# Reviewing a nanobody interface with an E. coli ParE-like toxin

The target is a ParE-like toxin domain-containing protein from Escherichia coli: MNLTPELILPRHIPPARICARAREYLTAWAWGELRASCIQPHRRLVIRITPRWRLLSRDSGQRWHLMTHETYNTARRKK

The starting binder is a 113-residue nanobody (VHH): QVQLVESGGGLVQPGRSLRLSCAASGYISDDSIKAWYRQAPGKQRELVASISPFFPPRYADSVKGRFTISRDNGKNTVYLQMNSLKPEDTAVYYCNVDIGRYWGQGTQVTVSS

Computed backbone of the complex, before any changes:
């Protein structure tokens, strides 16, 4: 299940601190030390990095897109 | 383009040691996460060890106390010291850098009497 998460950065590179924290959180998730929120539809997982930054996976944690909260609200509605 | 080359695998008897190396060609950020995975025949790939500039190294329970991950940023290399090897450690070992982004081709480790 948590075989190998991949971090996918947005076109406009986030602040270095946010990228580093995303890597830390995905590493902890891969080790089973951090839980992701599960949202609908099936297989969508969310990790909240800060109030303004999210990691979203649409494939049960294989690929994780780093995005702003604003972008996340739009992206979560797409199927 | 970054290439990762693993080395140090081989056939050894139970109880022996091996040291795996993963050398990178090209730029790898010092902030990247480095990890070792392994895959035994017929099994899913599993995370064995990871090393980060932000956290102490982490290990799978099956290898704690026997395996040690380390890095040498000056040589752009990550290592896995494998002590007290068991037949259950038999697998292809893969180096991974930057959370799934760069992978080596793997090195075979076989532990058999």
């Amino acid at each position: 299940m948590n075989l190998t998460p991949e971090l996918i950065l947005p076109r406009h590179i986030p602040p270095a601190r946010i990228c580093a924290r995303a890597r830390e959180y995905l590493t902890a998730w891969a080790w089973g030390e951090l839980r992701a929120s599960c949202i609908q539809p099936h297989r969508r997982l969310v990790i909240r990095i800060t109030p303004r930054w999210r990691l979203l996976s649409r494939d049960s944690g294989q690929r994780w897109h780093l995005m702003t909260h604003e972008t996340y609200n739009t992206a979560r509605r797409k199927k | 383009q970054v290439q990762l080359v693993e080395s140090g695998g081989g056939l050894v008897q139970p109880g022996r040691s091996l040291r795996l190396s993963c050398a990178a060609s090209g730029y790898i950020s010092d902030d990247s996460i480095k990890a070792w995975y392994r895959q035994a025949p017929g099994k899913q790939r599993e995370l064995v060890a990871s090393i980060s500039p932000f956290f102490p190294p982490r290990y799978a329970d099956s290898v704690k106390g026997r395996f040690t991950i380390s890095r040498d940023n000056g040589k752009n290399t990550v290592y896995l010291q494998m002590n007290s090897l068991k037949p259950e450690d038999t697998a292809v070992y893969y180096c991974n850098v930057d959370i799934g982004r760069y992978w080596g081709q793997g090195t075979q480790v076989t532990v058999s009497s």

The site centers on a helical stretch of the target from Ala16 to Trp31, presenting Arg21, Arg23 and Glu24 among hydrophobic residues. Glu33 lies in a loop just beyond, and the N-terminal segment, Met1 to Leu7, completes the surface.

All structures and affinity changes here come from computation, not experiment. Nanobody residues are numbered sequentially, without an antibody numbering scheme. Each mutant is made from, and compared with, the template, meaning the best design so far.

## 1. S50K/F54M

In the binder's CDR2, Ser50 hydrogen-bonds to and rests against target Trp31, while Phe54 contacts target Ala20 and Glu24. The mutant is expected to reduce affinity and has no reliable binding pose. A long, charged lysine may fit poorly beside Trp31, but the changes cannot be separated.

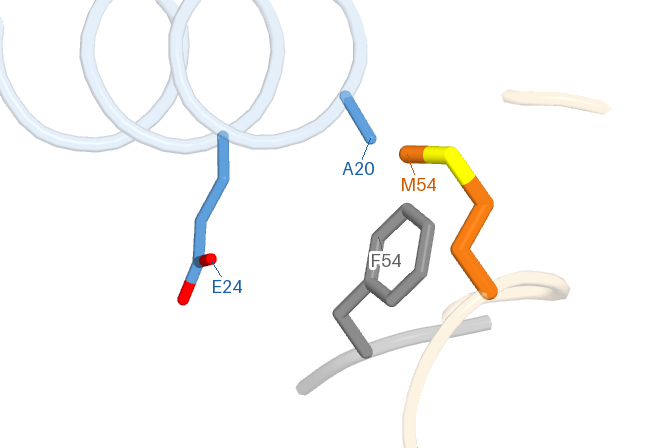
F54M near Ala20 and Glu24, with the old side chain gray, the new one orange and target residues blue. Only one of the repeated predictions is pictured each time, with dashes for its possible hydrogen bonds; a bond that most other predictions lack is treated as absent in the text.

## 2. P53S

Pro53, in CDR2, has no consistent contact with the target. Predicted affinity is essentially unchanged, and the template stays. Serine makes no lasting contact either, suggesting that the loop can do without proline's rigidity.

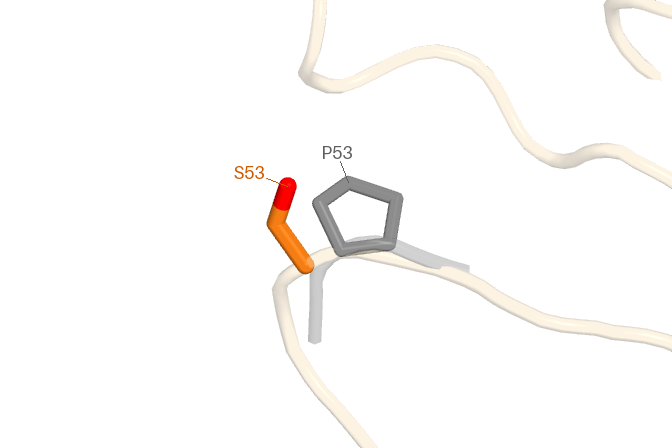
P53S, with no target residue close enough to draw.

## 3. F54L/D98T

Phe54 lies against target Ala20 and Glu24, and Asp98 in CDR3 forms a salt bridge with target Arg23. Together the changes are expected to reduce affinity, and the complex cannot be modelled with confidence. Losing the charge pair is a plausible cause, though neither change is isolated.

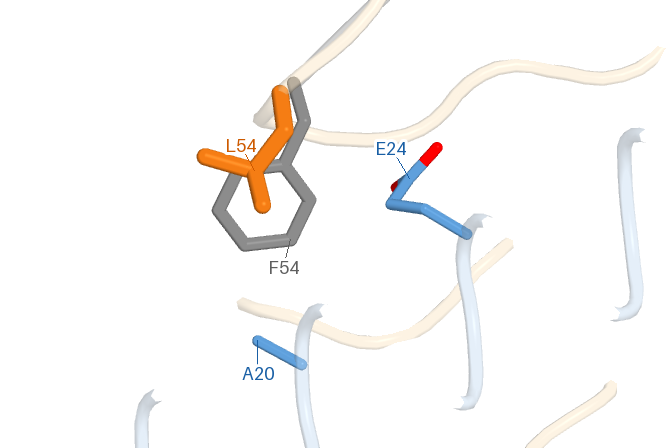
F54L beside target Ala20 and Glu24.

## 4. D98W

This change replaces only the aspartate that pairs with target Arg23. It is expected to reduce affinity, leaving the binding mode uncertain. Tryptophan removes the negative charge and adds considerable bulk, and either could be responsible.

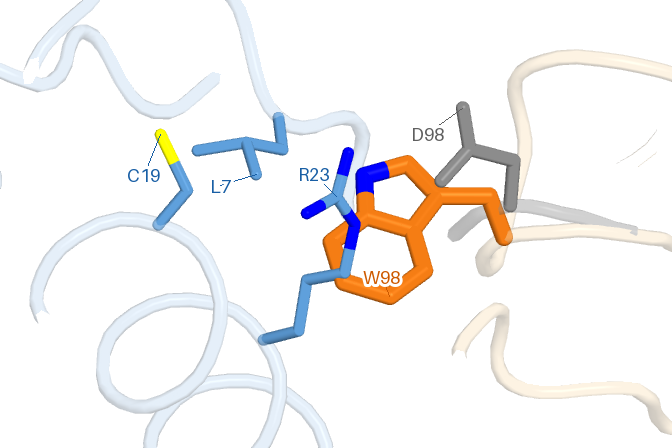
D98W overlaid on the template's pose, near target Leu7, Cys19 and Arg23.

## 5. S50D/F54Y/R58Y/Y59G

Ser50 and Arg58 both contact target Trp31, which Tyr59 only grazes. Arg58 also forms a salt bridge with target Glu33, and Phe54 meets Ala20 and Glu24. A reduction in affinity is expected, and no dependable pose emerges. Removing a positive charge and adding a negative one may suit the Glu33 region poorly.

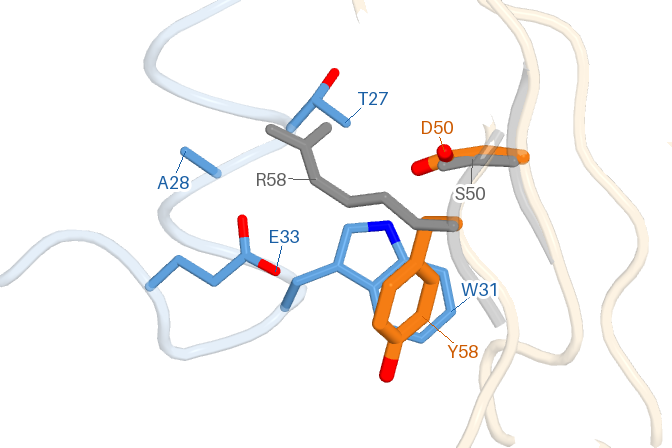
R58Y and S50D on the template's pose, with target Thr27, Ala28, Trp31 and Glu33.

## 6. S50V/F55W/R58K/I99L

Ser50 and Arg58 engage target Trp31, with Arg58 also reaching Glu33. Phe55 rests on target Glu24, and Ile99 in CDR3 sits against target Pro5, Arg23 and Leu26. This mutant is expected to reduce affinity and cannot be placed reliably. Valine lacks serine's hydrogen-bonding hydroxyl, but that is only one possible cause.

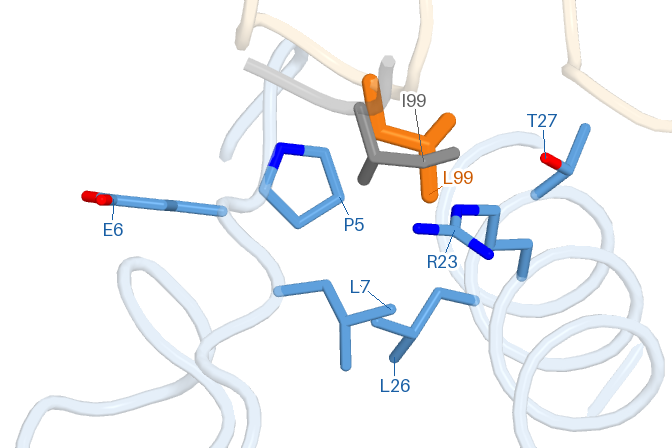
I99L among target Pro5, Glu6, Leu7, Arg23, Leu26 and Thr27.

## 7. D31G/F54Y/F55W/G100R

Asp31 in CDR1 just brushes target Arg23, as Gly100 in CDR3 does target Pro5. Both phenylalanines contact target Glu24, and Phe54 also meets Ala20. The combination is expected to reduce affinity, with no trustworthy pose. The larger side chains might crowd the interface, although no contacts are available to confirm it.

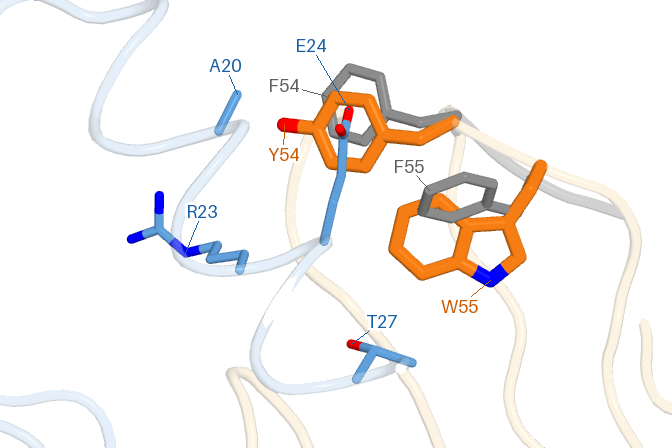
F55W and F54Y on the template's pose, near target Ala20, Arg23, Glu24 and Thr27.

## 8. S50V/R58W

Ser50 supplies a hydrogen bond to target Trp31, and Arg58 a salt bridge to target Glu33. Replacing both is expected to reduce affinity, and the pose becomes uncertain. Hydrophobic bulk near Trp31 apparently does not make up for these polar interactions.

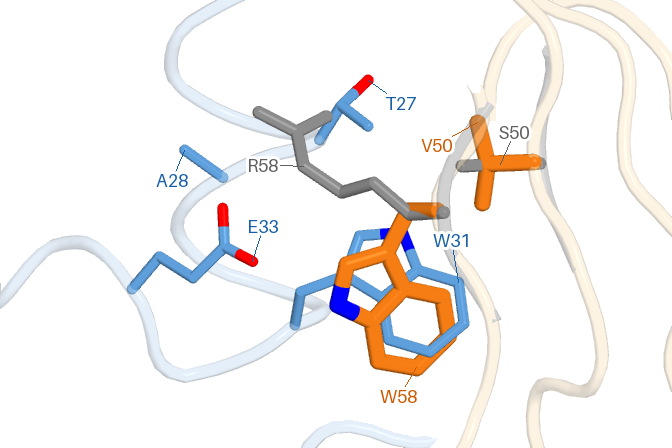
R58W and S50V on the template's pose, with target Thr27, Ala28, Trp31 and Glu33.

## 9. D30S/S52A/I99L/G100D

Asp30 and Ser52 make no steady contact. Ile99 meets target Pro5, Arg23 and Leu26, and Gly100 skims Pro5. Affinity is expected to stay about the same, so the template is retained.

Leu99 keeps Arg23 and Leu26 but loses Pro5. Asp100 touches target Glu6, bringing like charges together. Binder Arg101 similarly approaches Arg23, while Asp98 trades its salt bridge for simple contact. New packing, including binder Ile33 on target Thr27, may offset the poorer electrostatics.

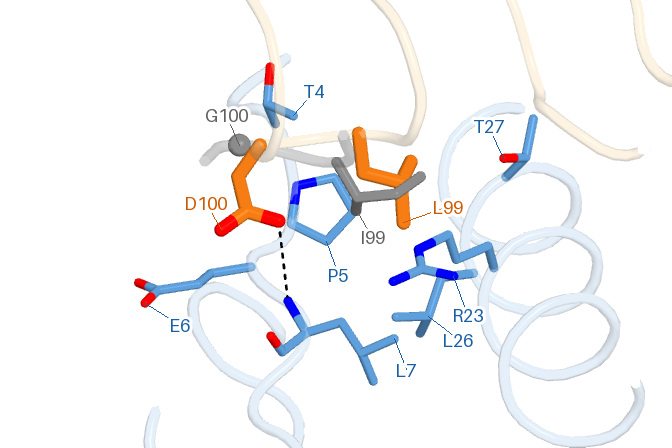
I99L and G100D near target Thr4 to Leu7, Arg23, Leu26 and Thr27.

## 10. S52G/F55E/I99L/G100N

Ser52 has no stable partner, and Phe55 leans on target Glu24. Ile99 contacts target Pro5, Arg23 and Leu26, while Gly100 hardly reaches Pro5. The mutant is expected to enhance affinity greatly and becomes the template.

Asn100 lies against target Thr4 and Glu6 and makes a backbone-to-backbone hydrogen bond with Pro5. Leu99 keeps isoleucine's partners, and framework Tyr37 gains a hydrogen bond to Thr4. Gly52 makes no steady contact, and Glu55 sits close to the like-charged Glu24. A better grip on the target's N-terminal segment is the likely benefit, though no single change can be credited.

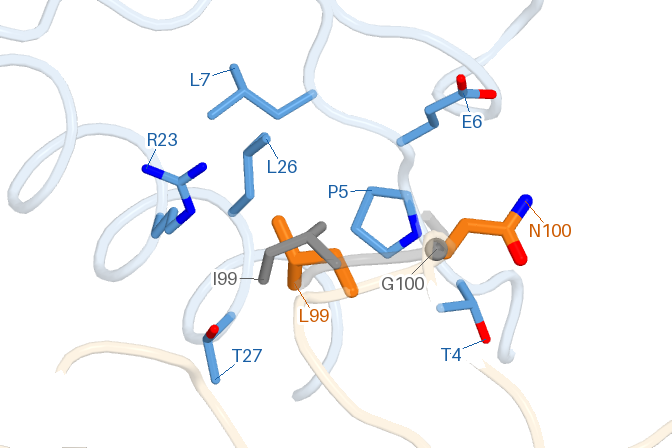
I99L and G100N beside target Thr4 to Leu7, Arg23, Leu26 and Thr27.

## 11. N100R

Asn100 contacts target Thr4 and Glu6 and bonds to the Pro5 backbone. Arginine here is expected to reduce affinity sharply, and a reliable pose is lost. Although it could in principle pair with Glu6, it may be too large to let the backbones meet.

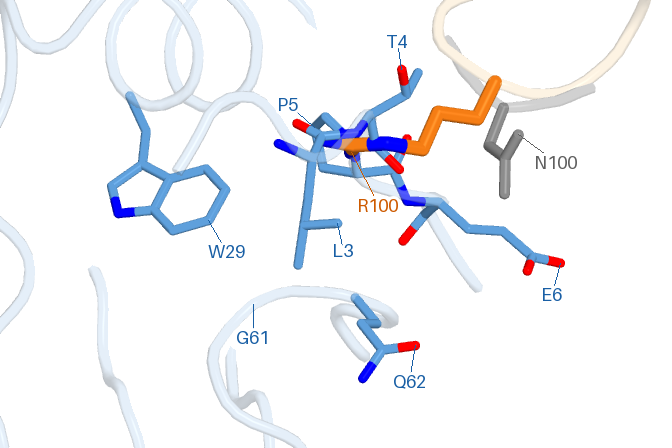
N100R on the template's pose, near target Leu3 to Glu6, Trp29, Gly61 and Gln62.

## 12. L99I

Leu99 sits against target Pro5, Arg23 and Leu26. Restoring isoleucine is expected to reduce affinity severely, with no well-defined complex. The starting design accommodates isoleucine, so the preference seems to depend on context. Branching next to the backbone may conflict with the arrangement around Asn100.

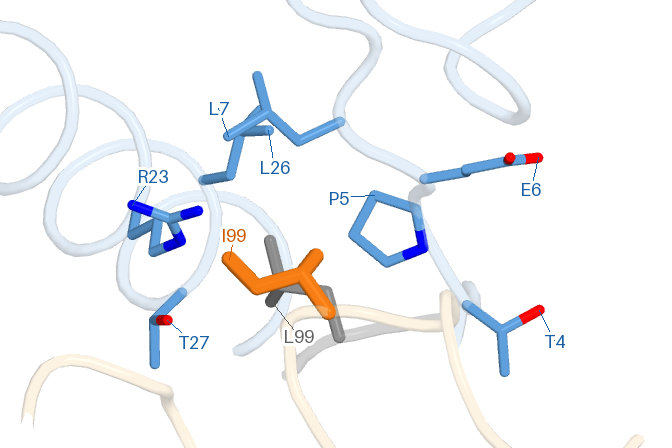
L99I among target Thr4 to Leu7, Arg23, Leu26 and Thr27.

## 13. D31I/P53S

Neither Asp31 nor Pro53 has a steady target contact in this template. The pair is expected to enhance affinity, and both changes are carried forward. Ile31 settles against target Cys19, Ala20 and Arg23, while Ser53 still has no regular partner. Since P53S alone was neutral in the starting design, hydrophobic packing by Ile31 is the likelier explanation.

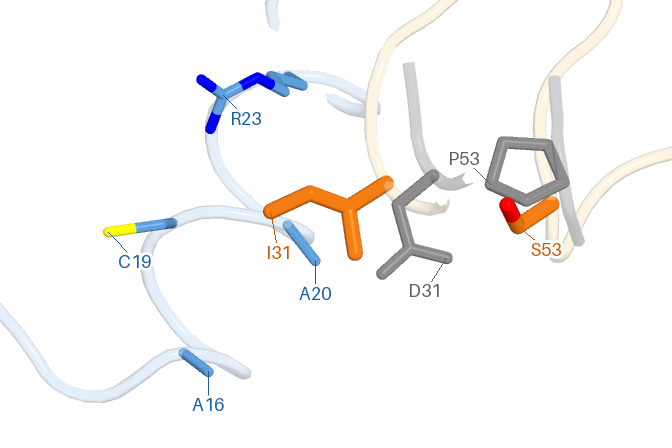
D31I and P53S, with target Ala16, Cys19, Ala20 and Arg23.

## 14. R58G

Arg58 contacts target Trp31 and forms a salt bridge with Glu33. Removing its side chain is expected to reduce affinity. Gly58 scarcely reaches Trp31, and the bridge is gone. Binder Ile31 also leaves target Cys19 and Arg23 for Arg17, suggesting that Arg58 helps position the whole nanobody.

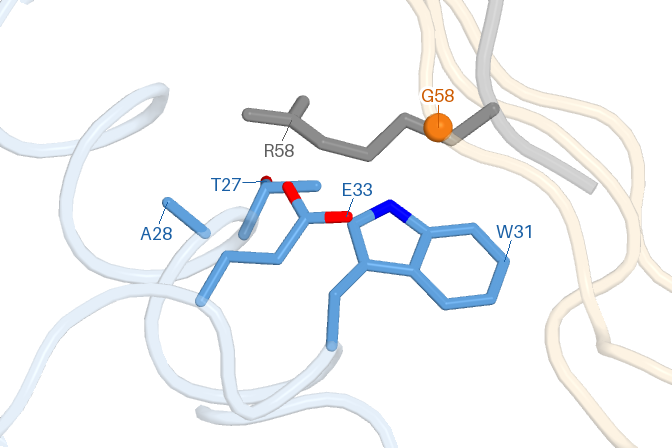
R58G near target Thr27, Ala28, Trp31 and Glu33.

## 15. F54L

In this template, Phe54 contacts only target Glu24. Leucine is expected to enhance affinity, and the mutant becomes the template.

Leu54 rests on target Ala20, Arg21 and Glu24. The backbones of Leu54 and Ser53 both hydrogen-bond to Glu24, and the repulsive approach of binder Glu55 disappears. Framework Ala60 also reaches target Trp31. The smaller side chain probably lets CDR2 sit closer to the helix. The loss in mutant 3 may therefore reflect D98T or the different background.

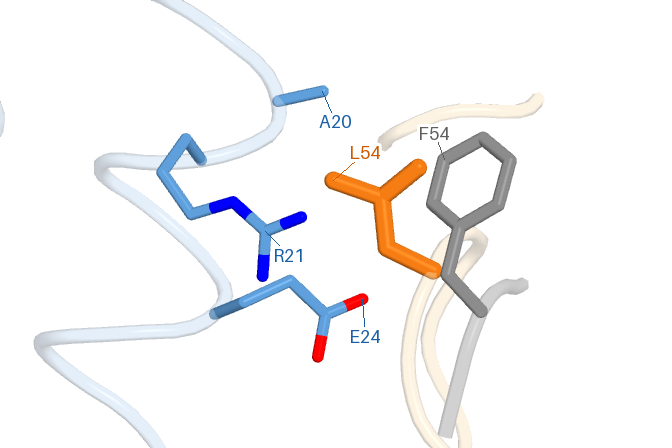
F54L against target Ala20, Arg21 and Glu24.

## 16. L99P

Leu99 occupies the patch formed by target Pro5, Arg23 and Leu26. A large reduction in affinity is expected with proline, and no convincing pose remains. Its ring has less reach and restricts the backbone, which could disturb both this packing and the neighboring Asn100.

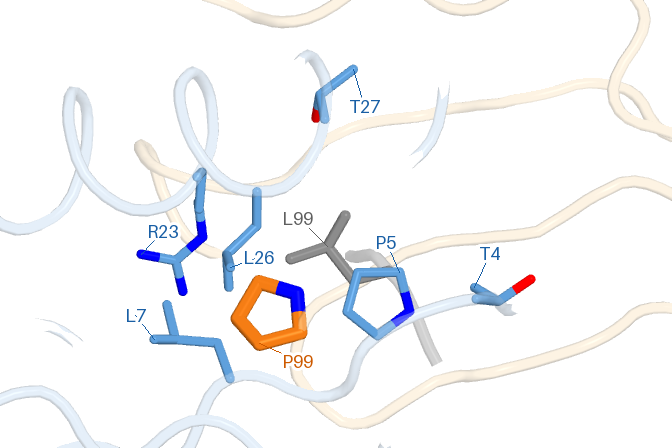
L99P on the template's pose, near target Thr4, Pro5, Leu7, Arg23, Leu26 and Thr27.

## 17. I31L/S50D/D98Y/L99E

Ile31, Asp98 and Leu99 surround target Arg23. Ile31 also meets Cys19 and Ala20, Leu99 meets Pro5 and Leu26, and Ser50 hydrogen-bonds to target Trp31. The mutant is expected to reduce affinity drastically and has no reliable pose. It removes a salt bridge and puts charges beside hydrophobic surfaces, so the effect of I31L itself is unknown.

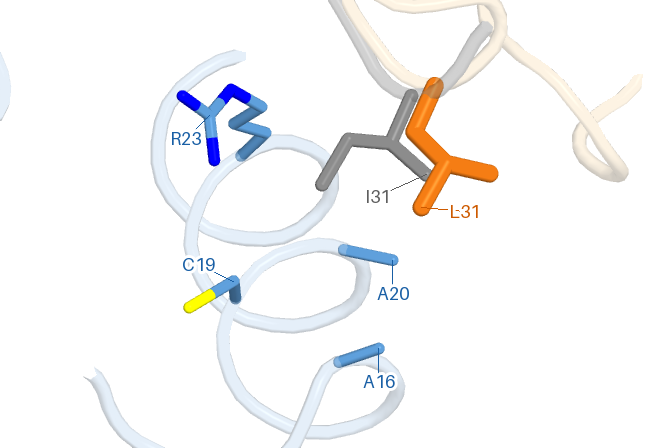
I31L on the template's pose, with target Ala16, Cys19, Ala20 and Arg23.

## 18. R58A

Arg58 now lies against target Ala28 and Trp31 while pairing with Glu33. Alanine is expected to reduce affinity greatly. It still touches Trp31 but cannot form the salt bridge. Binder Ile31 loses target Cys19 and Arg23, and Leu54 loses Ala20, again suggesting a shift along the helix.

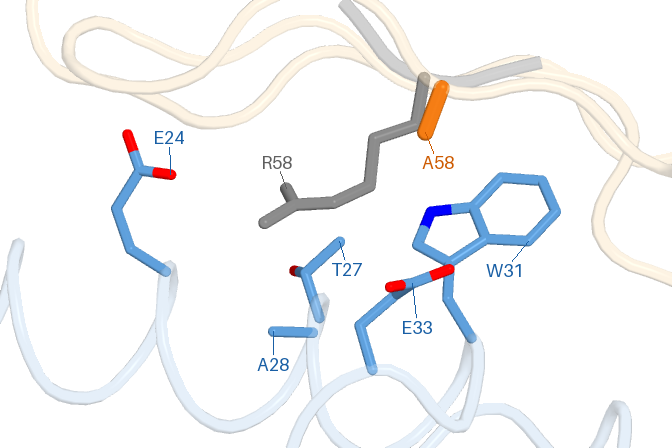
R58A near target Glu24, Thr27, Ala28, Trp31 and Glu33.

## 19. R58L

The same arginine, spanning target Ala28, Trp31 and Glu33, becomes leucine. This change is expected to reduce affinity by a wide margin. Leu58 contacts both Trp31 and Glu33, yet Ile31 and Leu54 lose the same partners as with alanine. Packing alone appears unable to replace the charge pair.

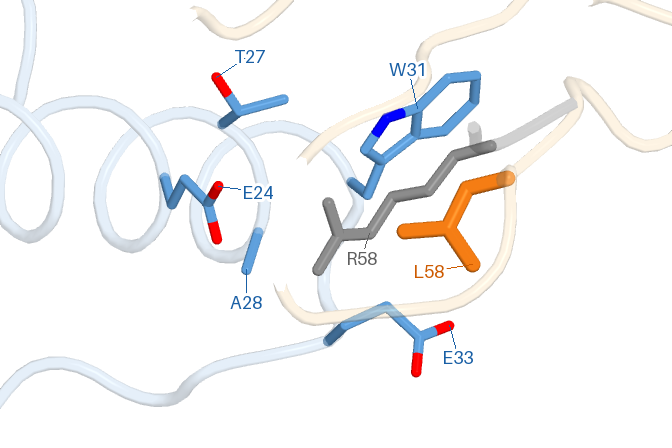
R58L near target Glu24, Thr27, Ala28, Trp31 and Glu33.

## The best design

Mutant 15 is the best overall, carrying D31I/S52G/P53S/F54L/F55E/I99L/G100N: QVQLVESGGGLVQPGRSLRLSCAASGYISDISIKAWYRQAPGKQRELVASIGSLEPPRYADSVKGRFTISRDNGKNTVYLQMNSLKPEDTAVYYCNVDLNRYWGQGTQVTVSS

It is expected to enhance affinity greatly over the starting design, and its interface is modelled with confidence. In that model, binder Glu55 forms a salt bridge with target Arg21, and the backbone of framework Arg45 hydrogen-bonds to target Asn2.

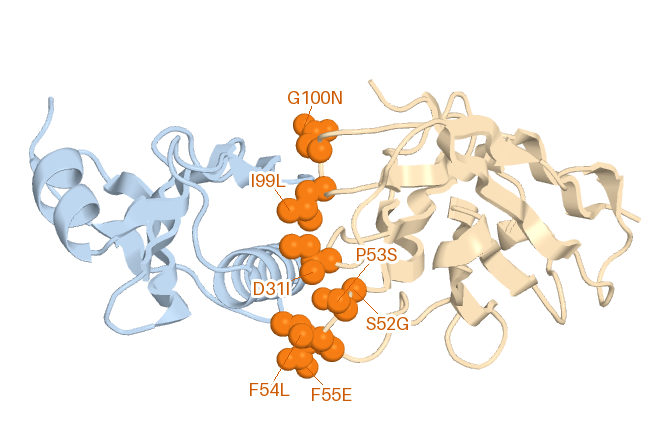
The final complex, with the target pale blue, the binder pale orange and side chains that differ from the start as orange spheres.

## What the predictions favor

Along the target helix, the predictions favor aliphatic side chains: Ile31 against Cys19, Ala20 and Arg23, and Leu54 against Ala20, Arg21 and Glu24, with the CDR2 backbone bonding to Glu24. At the target's N-terminal segment, they favor Leu99, bridging Pro5 to Arg23 and Leu26, beside a compact, neutral Asn100. Framework Tyr37 and Trp103 support this region at target Thr4.

Complementary charges matter too, most clearly binder Arg58 with target Glu33, and probably Asp98 with Arg23. Ser50 is worth keeping against target Trp31, though it is never changed alone. The separate contributions of Gly52 and Glu55 remain unknown.

In this binding mode, the predictions argue against glycine or aliphatic residues at binder position 58, tryptophan at 98, isoleucine or proline at 99, and arginine at 100.